The target was a bacterial histidine phosphatase family protein, or possibly one domain of it: MLTYKIHILRHGLTQANLEGRYIGRSDPPLCEQGRAQIRELVAECEYPSVQHVYTSPLLRARQTAEMIYPSQEQEAVDKLRELDFGDFEGRTAAQLEHDEAFRAWIAAPPSARTPNGESGTDLLGRAVEALAYIFAQMMEQRMTDVAVVTHGTLIMNLLAAMGLPQRGLLRWNTQPGAGYTLLLTPQMWMRDRKFEVYGQIPFRCM

The starting binder was a nanobody, numbered here sequentially along its chain: QVQLVESGGGLVQAEGSLRLSCLVSGDILFIDDMGWYRQAPGKQREFVARIIFDIYIKYADSVRGRFTISKDNSKKTLYLQMGSLQPEDTAVYYCRLLLFREYWGQGTQVTVSS

A model of the two together, with the target as the first chain:
């Protein structure tokens, strides 16, 4: 039985991240500091060799994938987009401090929907569909190693729900340009909808 | 569940120094985007300092040169070294962790006497 590796990565920093703005559906590019950090990681660390690269369609993810895997063509997968923060997009917590909807959202369980955005349940559902598609492609085409470049909230929700060892959402917080190797087998996936979180990437950083 | 607990506040004379600590407890691998905010009586909470992934550090103009933010990820602790303290620095100081939502501590009182 083959073991399949999905190397899931968070995009690099944008100016919105540095400013503390909610970005989900918004499509800002990497900022210069974000690009510089990715270049440093590529120069000083190792990323796994992969046979194919899947990305979120959002610019920040595609730019990150180009910097880490410049020799690989990218396949955009729409369901790898970040959580849609709806009405909070582009705003900081300070700007939203007195907004009643924001205050209610902060007090609600983590899965609660933003106004005109997505719930955590919506995000997880489409993330699972994306993973199922990717894993099916890997089995059909006999690819043992692929990269998936996506977003922080998606990674946290996916790993919290399906990853072994089972950990809370915030355990899977992910640094820009970094991520995790996921180990999948057909048995674990078909029986349990689970994967192992094998290790952190990149590795061997000097 | 993540909790933030500030410590290190107290009463100090003007021109004195204090070091605030914020311990992050819970099952979290990295303390990435963190900051300090403060609220004086009758005023709005205001930004003091922020540190993001060891890449970006920002200070409010009123504290630049006097305060230094730092963190120790192995101890899951955020620090604020406050020097040259003035009565205007008197406030409750709050630690903040930013992920997909904000997490706040309960605050620690800093009182600077003239």
């Amino acid at each position: 039985m083959l073991t399949y590796k999905i190397h899931i990565l968070r995009h690099g920093l944008t100016q919105a991240n540095l400013e503390g703005r909610y970005i989900g559906r918004s499509d800002p590019p990497l900022c210069e500091q974000g690009r510089a950090q990715i270049r440093e990681l590529v120069a000083e660390c190792e990323y796994p060799s992969v046979q194919h690269v899947y990305t979120s369609p959002l610019l920040r993810a595609r730019q990150t994938a180009e910097m880490i895997y410049p020799s690989q063509e990218q396949e955009a997968v729409d369901k790898l987009r970040e959580l849609d923060f709806g009405d909070f997009e582009g705003r900081t917590a300070a700007q939203l401090e007195h907004d009643e909807a924001f205050r209610a959202w902060i007090a609600a369980p983590p899965s609660a929907r933003t106004p005109n955005g997505e719930s955590g349940t919506d995000l997880l559902g489409r993330a699972v569909e994306a993973l199922a598609y990717i894993f099916a492609q890997m089995m059909e085409q006999r690819m043992t190693d692929v990269a998936v470049v996506t977003h922080g909230t998606l990674i946290m929700n996916l790993l919290a729900a399906m990853g072994l060892p089972q950990r809370g959402l915030l355990r899977w917080n992910t640094q820009p340009g970094a991520g995790y190797t996921l180990l999948l087998t057909p048995q674990m996936w078909m029986r349990d909808r689970k994967f192992e979180v094998y290790g952190q990437i990149p590795f061997r950083c000097m | 569940q993540v909790q933030l607990v500030e410590s290190g506040g107290g009463l100090v004379q003007a021109e004195g120094s204090l070091r605030l600590s914020c311990l992050v407890s819970g099952d979290i691998l990295f303390i990435d985007d963190m900051g300090w905010y403060r609220q004086a009586p009758g005023k709005q909470r205001e930004f003091v300092a922020r540190i993001i992934f060891d890449i970006y550090i920002k200070y409010a103009d009123s504290v630049r040169g006097r305060f230094t933010i730092s963190k120790d990820n192995s101890k899951k602790t955020l620090y604020l070294q406050m020097g040259s303290l003035q009565p205007e620095d008197t406030a409750v100081y709050y630690c903040r962790l930013l992920l997909f939502r904000e997490y706040w501590g309960q605050g620690t009182q800093v009182t600077v006497s003239s």

At the site, the nanobody's CDR1 lay against the target's Arg167, Arg171 and Gln175, and CDR2 against its Leu13, Leu18 and Pro176. CDR3 met a largely hydrophobic stretch of the target that included Trp105, Ile106, Pro110, Met156 and Leu170. All the structures and binding effects described here were computed, and none was measured in a laboratory.

The first variant combined I55S and R101T, and predicted binding worsened sharply. The binder's Ile55 had only grazed the target's Gln33, but Arg101 in CDR3 had hydrogen-bonded to the target backbone at Trp105, Ala108 and Pro109 while resting against Trp105, Ile106 and Pro110. The variant had no reliable pose. Losing arginine's reach was the likelier cause, though the pair could not establish that.

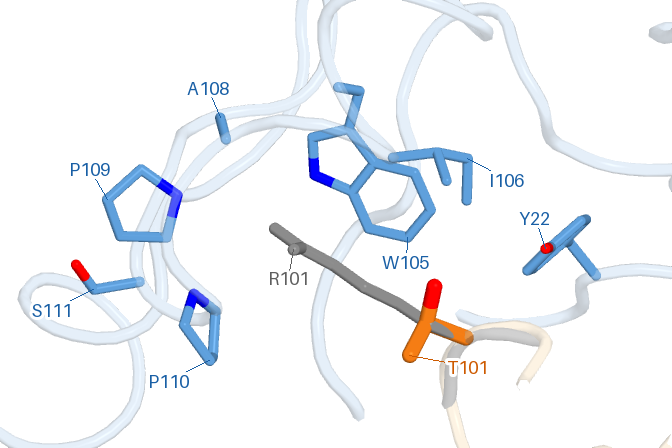
R101T overlaid on the earlier design's pose near the target's Trp105, Ile106 and Pro109, with the old side chain gray, the new one orange and target residues blue. Dashes in these pictures mark polar contacts in a single prediction; some don't hold up in repeat predictions, and the text doesn't count them.

Relative to the running best, still the starting design, R101A alone was predicted to bind far worse. Again no convincing complex emerged. An arginine offers hydrogen-bond donors at the end of a long, greasy stem, which suits backbone carbonyls beside hydrophobic side chains. Alanine offers neither feature.

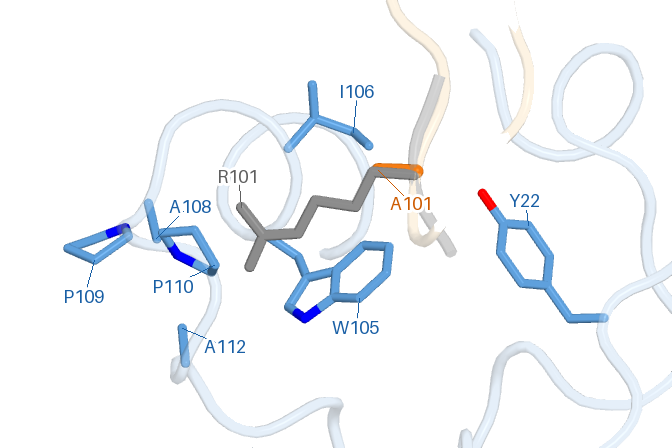
R101A overlaid on the earlier design's pose, beside the target's Trp105, Ala108 and Pro109.

The computed affinity of the I52L and F100E variant came out far behind, with no dependable placement on the target. The binder's Ile52 had touched the target's Leu18, and Phe100 had sat against Pro110, Thr153 and Met156. Putting a charge on that mostly nonpolar surface was plausibly costlier than exchanging isoleucine for leucine.

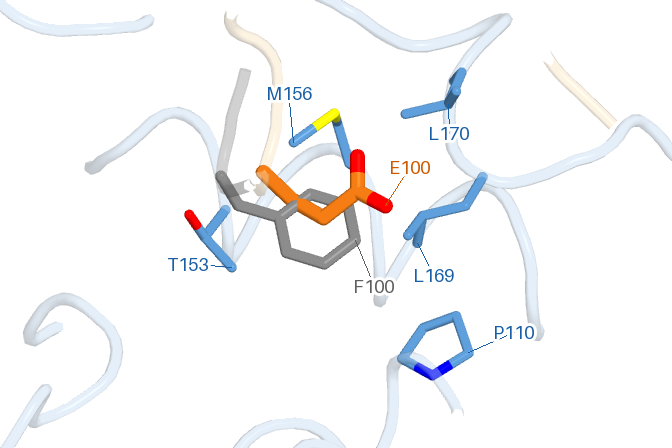
F100E overlaid on the earlier design's pose, near the target's Pro110, Thr153 and Met156.

F30Y with F53Y was stronger than the running best in the prediction. In CDR1, Tyr30 kept the contact with the target's Gln175 and added a hydrogen bond to Gln200. In CDR2, Tyr53 stayed on the target's Leu13 and Pro176, left Gln175 and hydrogen-bonded to Arg10. The binder's Asp32 also gained a bond to Gln175. Tyrosine seemed to suit these mixed surfaces by adding a polar tip to the ring, though neither substitution could be credited separately. Both were carried forward.

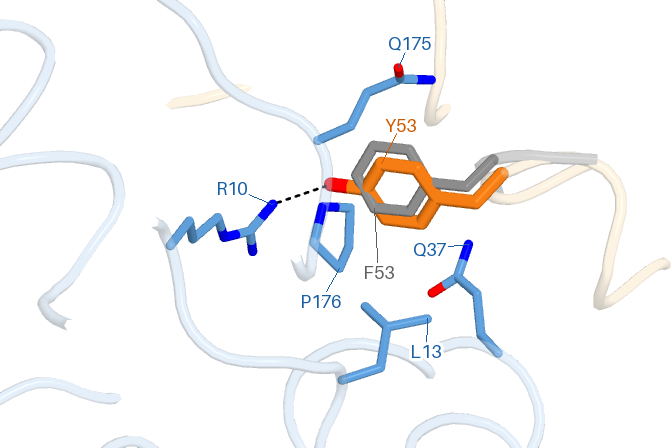
F53Y among the target's Arg10, Leu13, Gln175 and Pro176.

When I52V was introduced into the running best, modelled binding improved, and the valine was kept. Isoleucine had pressed against the target's Leu18, whereas the shorter valine only brushed it, so the contacts did not explain the gain.

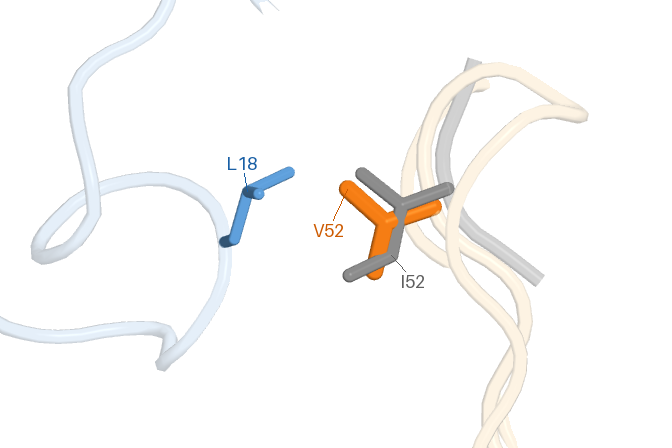
I52V beside the target's Leu18.

Next came L98F and L99I in CDR3, and predicted binding improved. The binder's Leu98 had scarcely reached the target's Gly20, but Phe98 settled against Tyr22. Ile99 retained leucine's contacts with the target's Leu170 and Asn173 and added Met156. Fuller hydrophobic packing probably accounted for the gain, and the pair joined the running best.

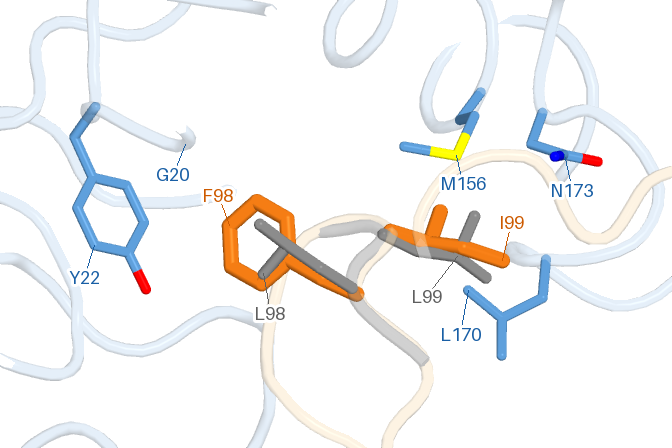
L98F and L99I with the target's Tyr22, Met156, Leu170 and Asn173.

Relative to that design, L29Q with F98D was expected to bind far worse. The binder's Leu29 had leaned on the target's Arg171, and Phe98 on Tyr22, but the variant found no credible pose. Trading an aromatic ring for a small carboxylate could well have spoiled the Tyr22 contact, although the glutamine may also have contributed.

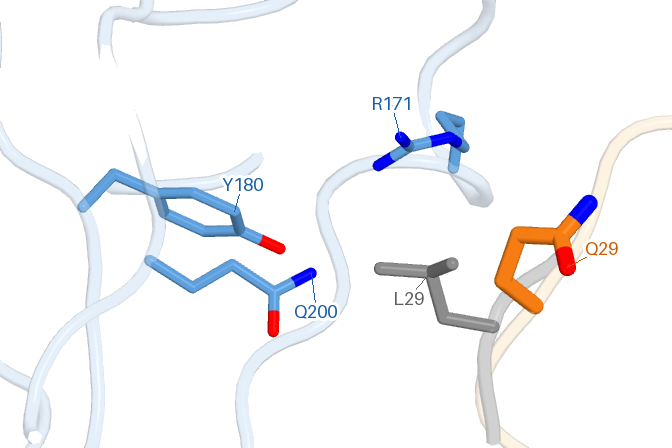
L29Q overlaid on the earlier design's pose, near the target's Arg171, Tyr180 and Gln200.

The predicted affinity of the D27R and F100N variant came out far behind, and its position on the target was unresolved. The binder's Asp27 had formed salt bridges with the target's Arg167 and Arg171, so an arginine there would face like charges. Phe100, which by now nestled among the target's Leu83, Phe85, Trp105 and Thr153, became small and polar. Either change could have been damaging.

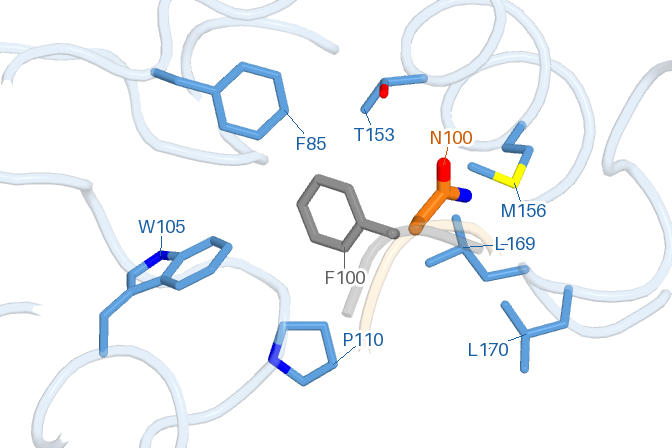
F100N overlaid on the earlier design's pose, near the target's Phe85, Trp105 and Thr153.

L29F was computed to be weaker than the running best. Phenylalanine lay against the target's Arg171 just as leucine had. The contacts gave no clear reason for the decline, but the extra bulk had found no new partner.

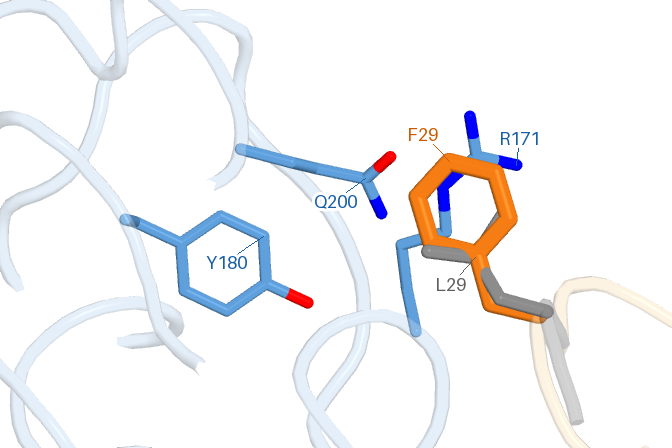
L29F beside the target's Arg171, Tyr180 and Gln200.

When F100H was introduced, predicted binding weakened. Histidine left the target's Leu83, Phe85, Trp105 and Thr153 and lay against Met156 and Leu169 instead. This single substitution suggested that aromatic character was not enough, and that the pocket preferred phenylalanine's nonpolar ring.

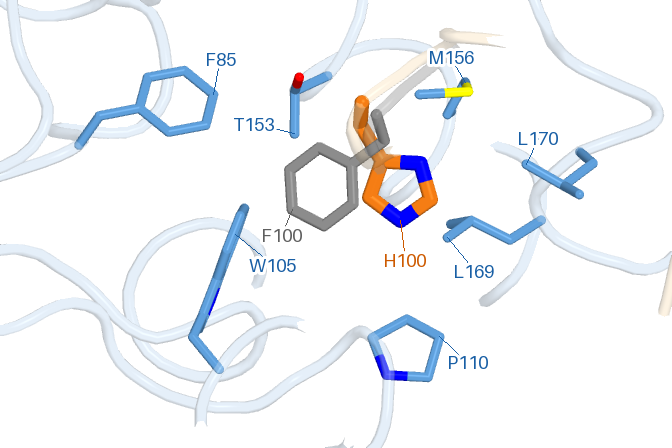
F100H among the target's Phe85, Trp105, Met156 and Leu169.

The following variant paired L29S with R101L, and modelled binding worsened. Ser29 exchanged leucine's packing on the target's Arg171 for hydrogen bonds to the backbone of Arg171 and Asn173, and the binder's Ile28 came to rest on Leu170. Leu101 still touched the target's Trp105 and Ile106 but lost Pro110 and all of arginine's backbone hydrogen bonds. The decline was milder than with R101A, perhaps because leucine mimicked arginine's stem, or because the serine compensated.

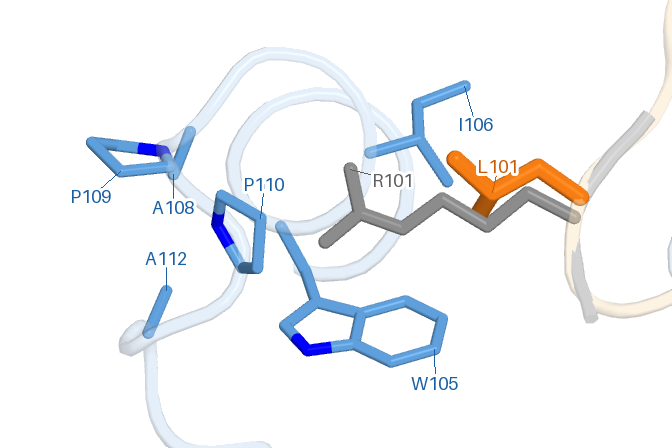
R101L beside the target's Trp105, Ile106, Pro109 and Pro110.

Relative to the running best, D32W with Y56W was predicted to bind far worse. The binder's Asp32 had hydrogen-bonded to the target's Gln175, whereas Trp32 only skimmed Asn173 and Thr174. Trp56 rested on the target's Leu18 as tyrosine had. The visible loss was at position 32, where a bulky ring may have been a poor match for polar surroundings.

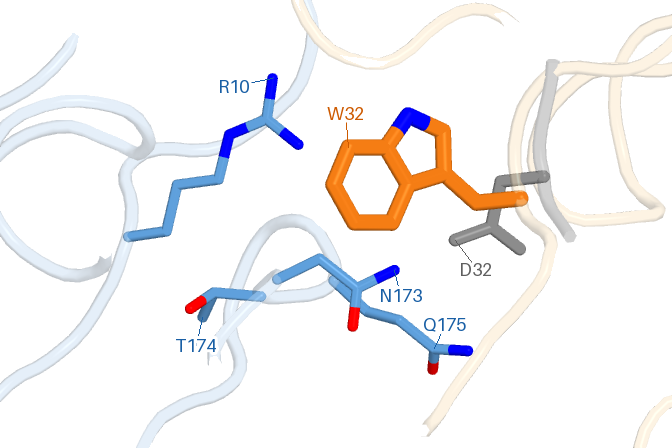
D32W near the target's Arg10, Asn173, Thr174 and Gln175.

The computed affinity of the Y30G and Y103F variant came out far behind. Gly30 gave up tyrosine's contacts with the target's Gln175 and Gln200 and hardly met Asn173. Phe103 preserved the packing on the target's Leu170, and the binder's Leu29 picked up Tyr180. Removing the ring at position 30 looked the more likely cause, and glycine may also have loosened the loop.

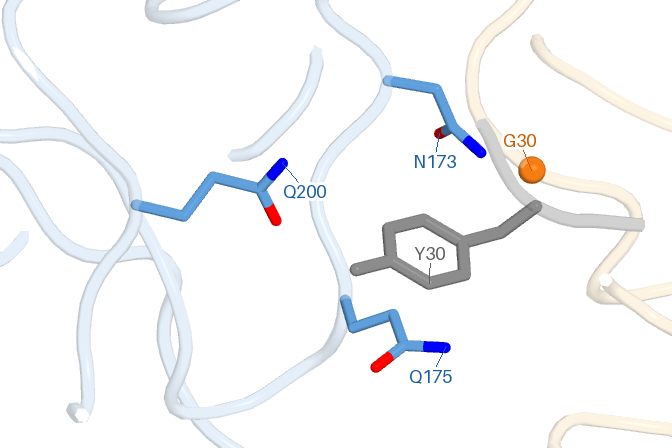
Y30G near the target's Asn173, Gln175 and Gln200.

Y30N with Y53L was weaker than the running best in the model. Asn30 stayed on the target's Gln175 but bonded to the Asn173 backbone in place of Gln200. Leu53 lost the target's Arg10 and Leu13, lying against Gln37, Gln175 and Pro176. Small gains appeared at the binder's Asp32, Arg50 and Ile55, but its Phe100 slipped away from the target's Leu83 and Thr153. The cost may therefore have included a shift felt as far away as CDR3.

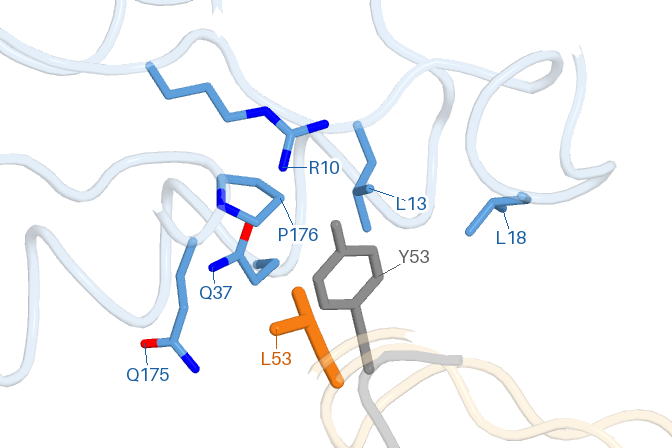
Y53L among the target's Arg10, Leu13, Gln37, Gln175 and Pro176.

When D27V and F100W were introduced together, predicted binding was greatly weakened. Val27 still touched the target's Arg171 but lost the backbone hydrogen bond to it and the salt bridges with Arg167 and Arg171. Trp100 kept phenylalanine's partners and also reached the target's Pro110, Asn157 and Leu169. Broader contact did not guarantee a better design: the lost charge may have outweighed it, or the larger ring may have crowded the pocket.

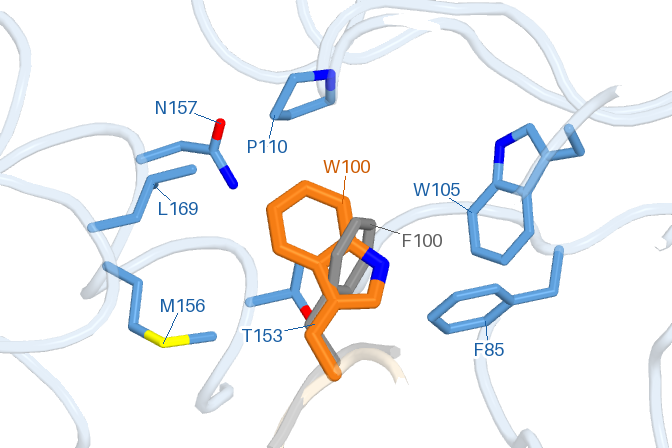
F100W among the target's Phe85, Trp105, Pro110, Asn157 and Leu169.

With Y53E, predicted binding held about level, and the tyrosine stayed. Glu53 kept the packing on the target's Leu13 and Pro176 and hydrogen-bonded to Gln37 rather than Arg10. The binder's Tyr30 gained contact with the target's Thr174 but lost its bond to Gln200, and Asp32 lost its bond to Gln175. Neither the ring at position 53 nor these particular bonds appeared indispensable.

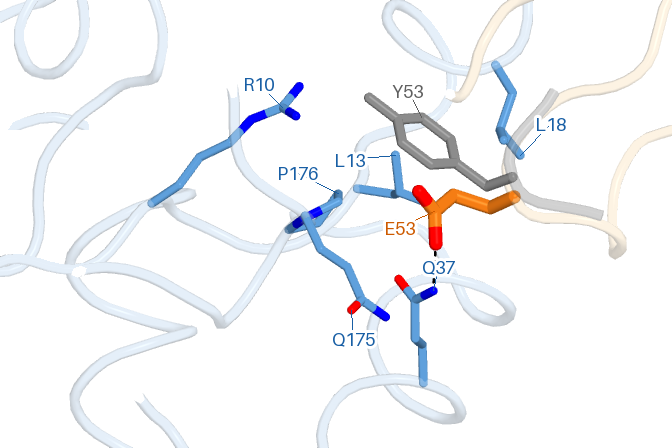
Y53E among the target's Arg10, Leu13, Gln37 and Pro176.

Relative to the running best, L29G was predicted to bind better, and it was carried forward. Leucine's contact with the target's Arg171 gave way to a backbone-to-backbone hydrogen bond with Leu170. The binder's Tyr30 formed another with the target's Asn173 and settled onto Thr174 and Pro176. Hydrogen bonds were lost from Tyr30 to the target's Gln200, from Asp32 to Gln175, and from Arg50 to the Leu18 backbone. Shedding the side chain apparently let CDR1 lie closer along the target's main chain, consistent with the poorer showing of phenylalanine here.

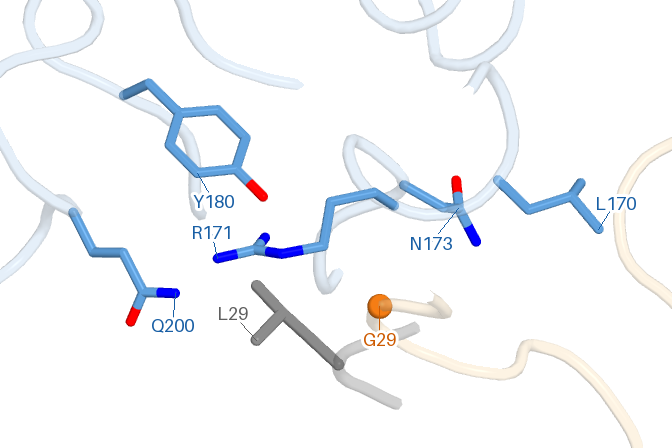
L29G near the target's Leu170, Arg171 and Asn173.

The computed affinity of the D27E variant came out about even, and the aspartate remained. Glu27 kept the salt bridge with the target's Arg167 but lost aspartate's interactions with Arg171. Retaining a negative charge near these arginines seemed to matter more than its exact placement.

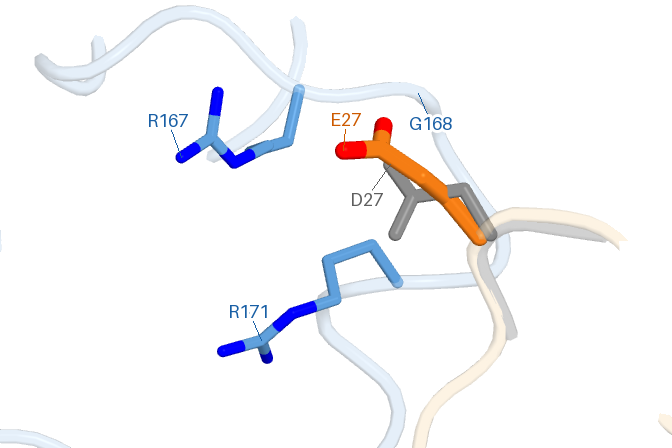
D27E near the target's Arg167, Gly168 and Arg171.

The best design overall carried L29G, F30Y, I52V, F53Y, L98F and L99I. It was predicted to bind far better than the start, with a confidently modelled interface in which its Asp32 now formed a salt bridge with the target's Arg10 and a hydrogen bond with Asn173.

Its sequence was: QVQLVESGGGLVQAEGSLRLSCLVSGDIGYIDDMGWYRQAPGKQREFVARIVYDIYIKYADSVRGRFTISKDNSKKTLYLQMGSLQPEDTAVYYCRLFIFREYWGQGTQVTVSS

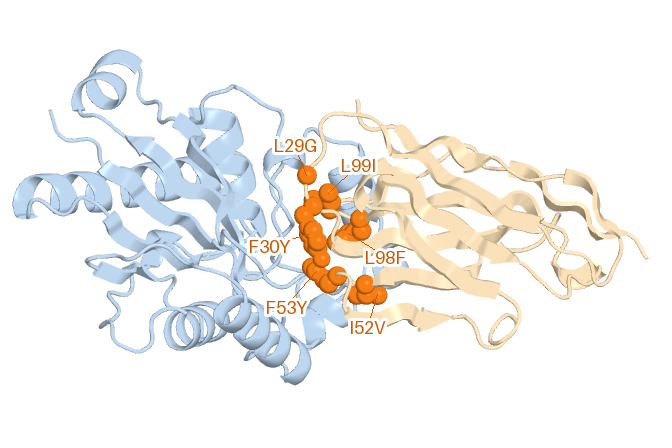
The final complex, with the target pale blue, the binder pale orange and side chains that differ from the start shown as orange spheres.

Against this target, the predictions favored a hydrophobic CDR3 with a long hydrogen-bond donor. The clearest preferences were for the binder's Arg101, reaching the target backbone from Trp105 to Pro109, and its Phe100, seated among the target's Leu83, Phe85, Trp105 and Thr153. Phe98 and Ile99, favored as a pair, extended the packing to the target's Tyr22 and Met156.

In CDR1, the predictions favored an acid at position 27 facing the target's arginines, and glycine at 29 to allow backbone pairing. On evidence from paired substitutions, they also favored tyrosine at 30 and aspartate at 32. In CDR2, valine was preferred to isoleucine at 52, while either tyrosine or glutamate served at 53 against the target's Leu13 and Pro176.

The changes to avoid, by these predictions, were a shortened side chain at 101, a polar one at 100 and extra bulk at 29. Removing the acid at 27 or 32, or the ring at 30 or 98, also looked risky, although each was tried only alongside another substitution.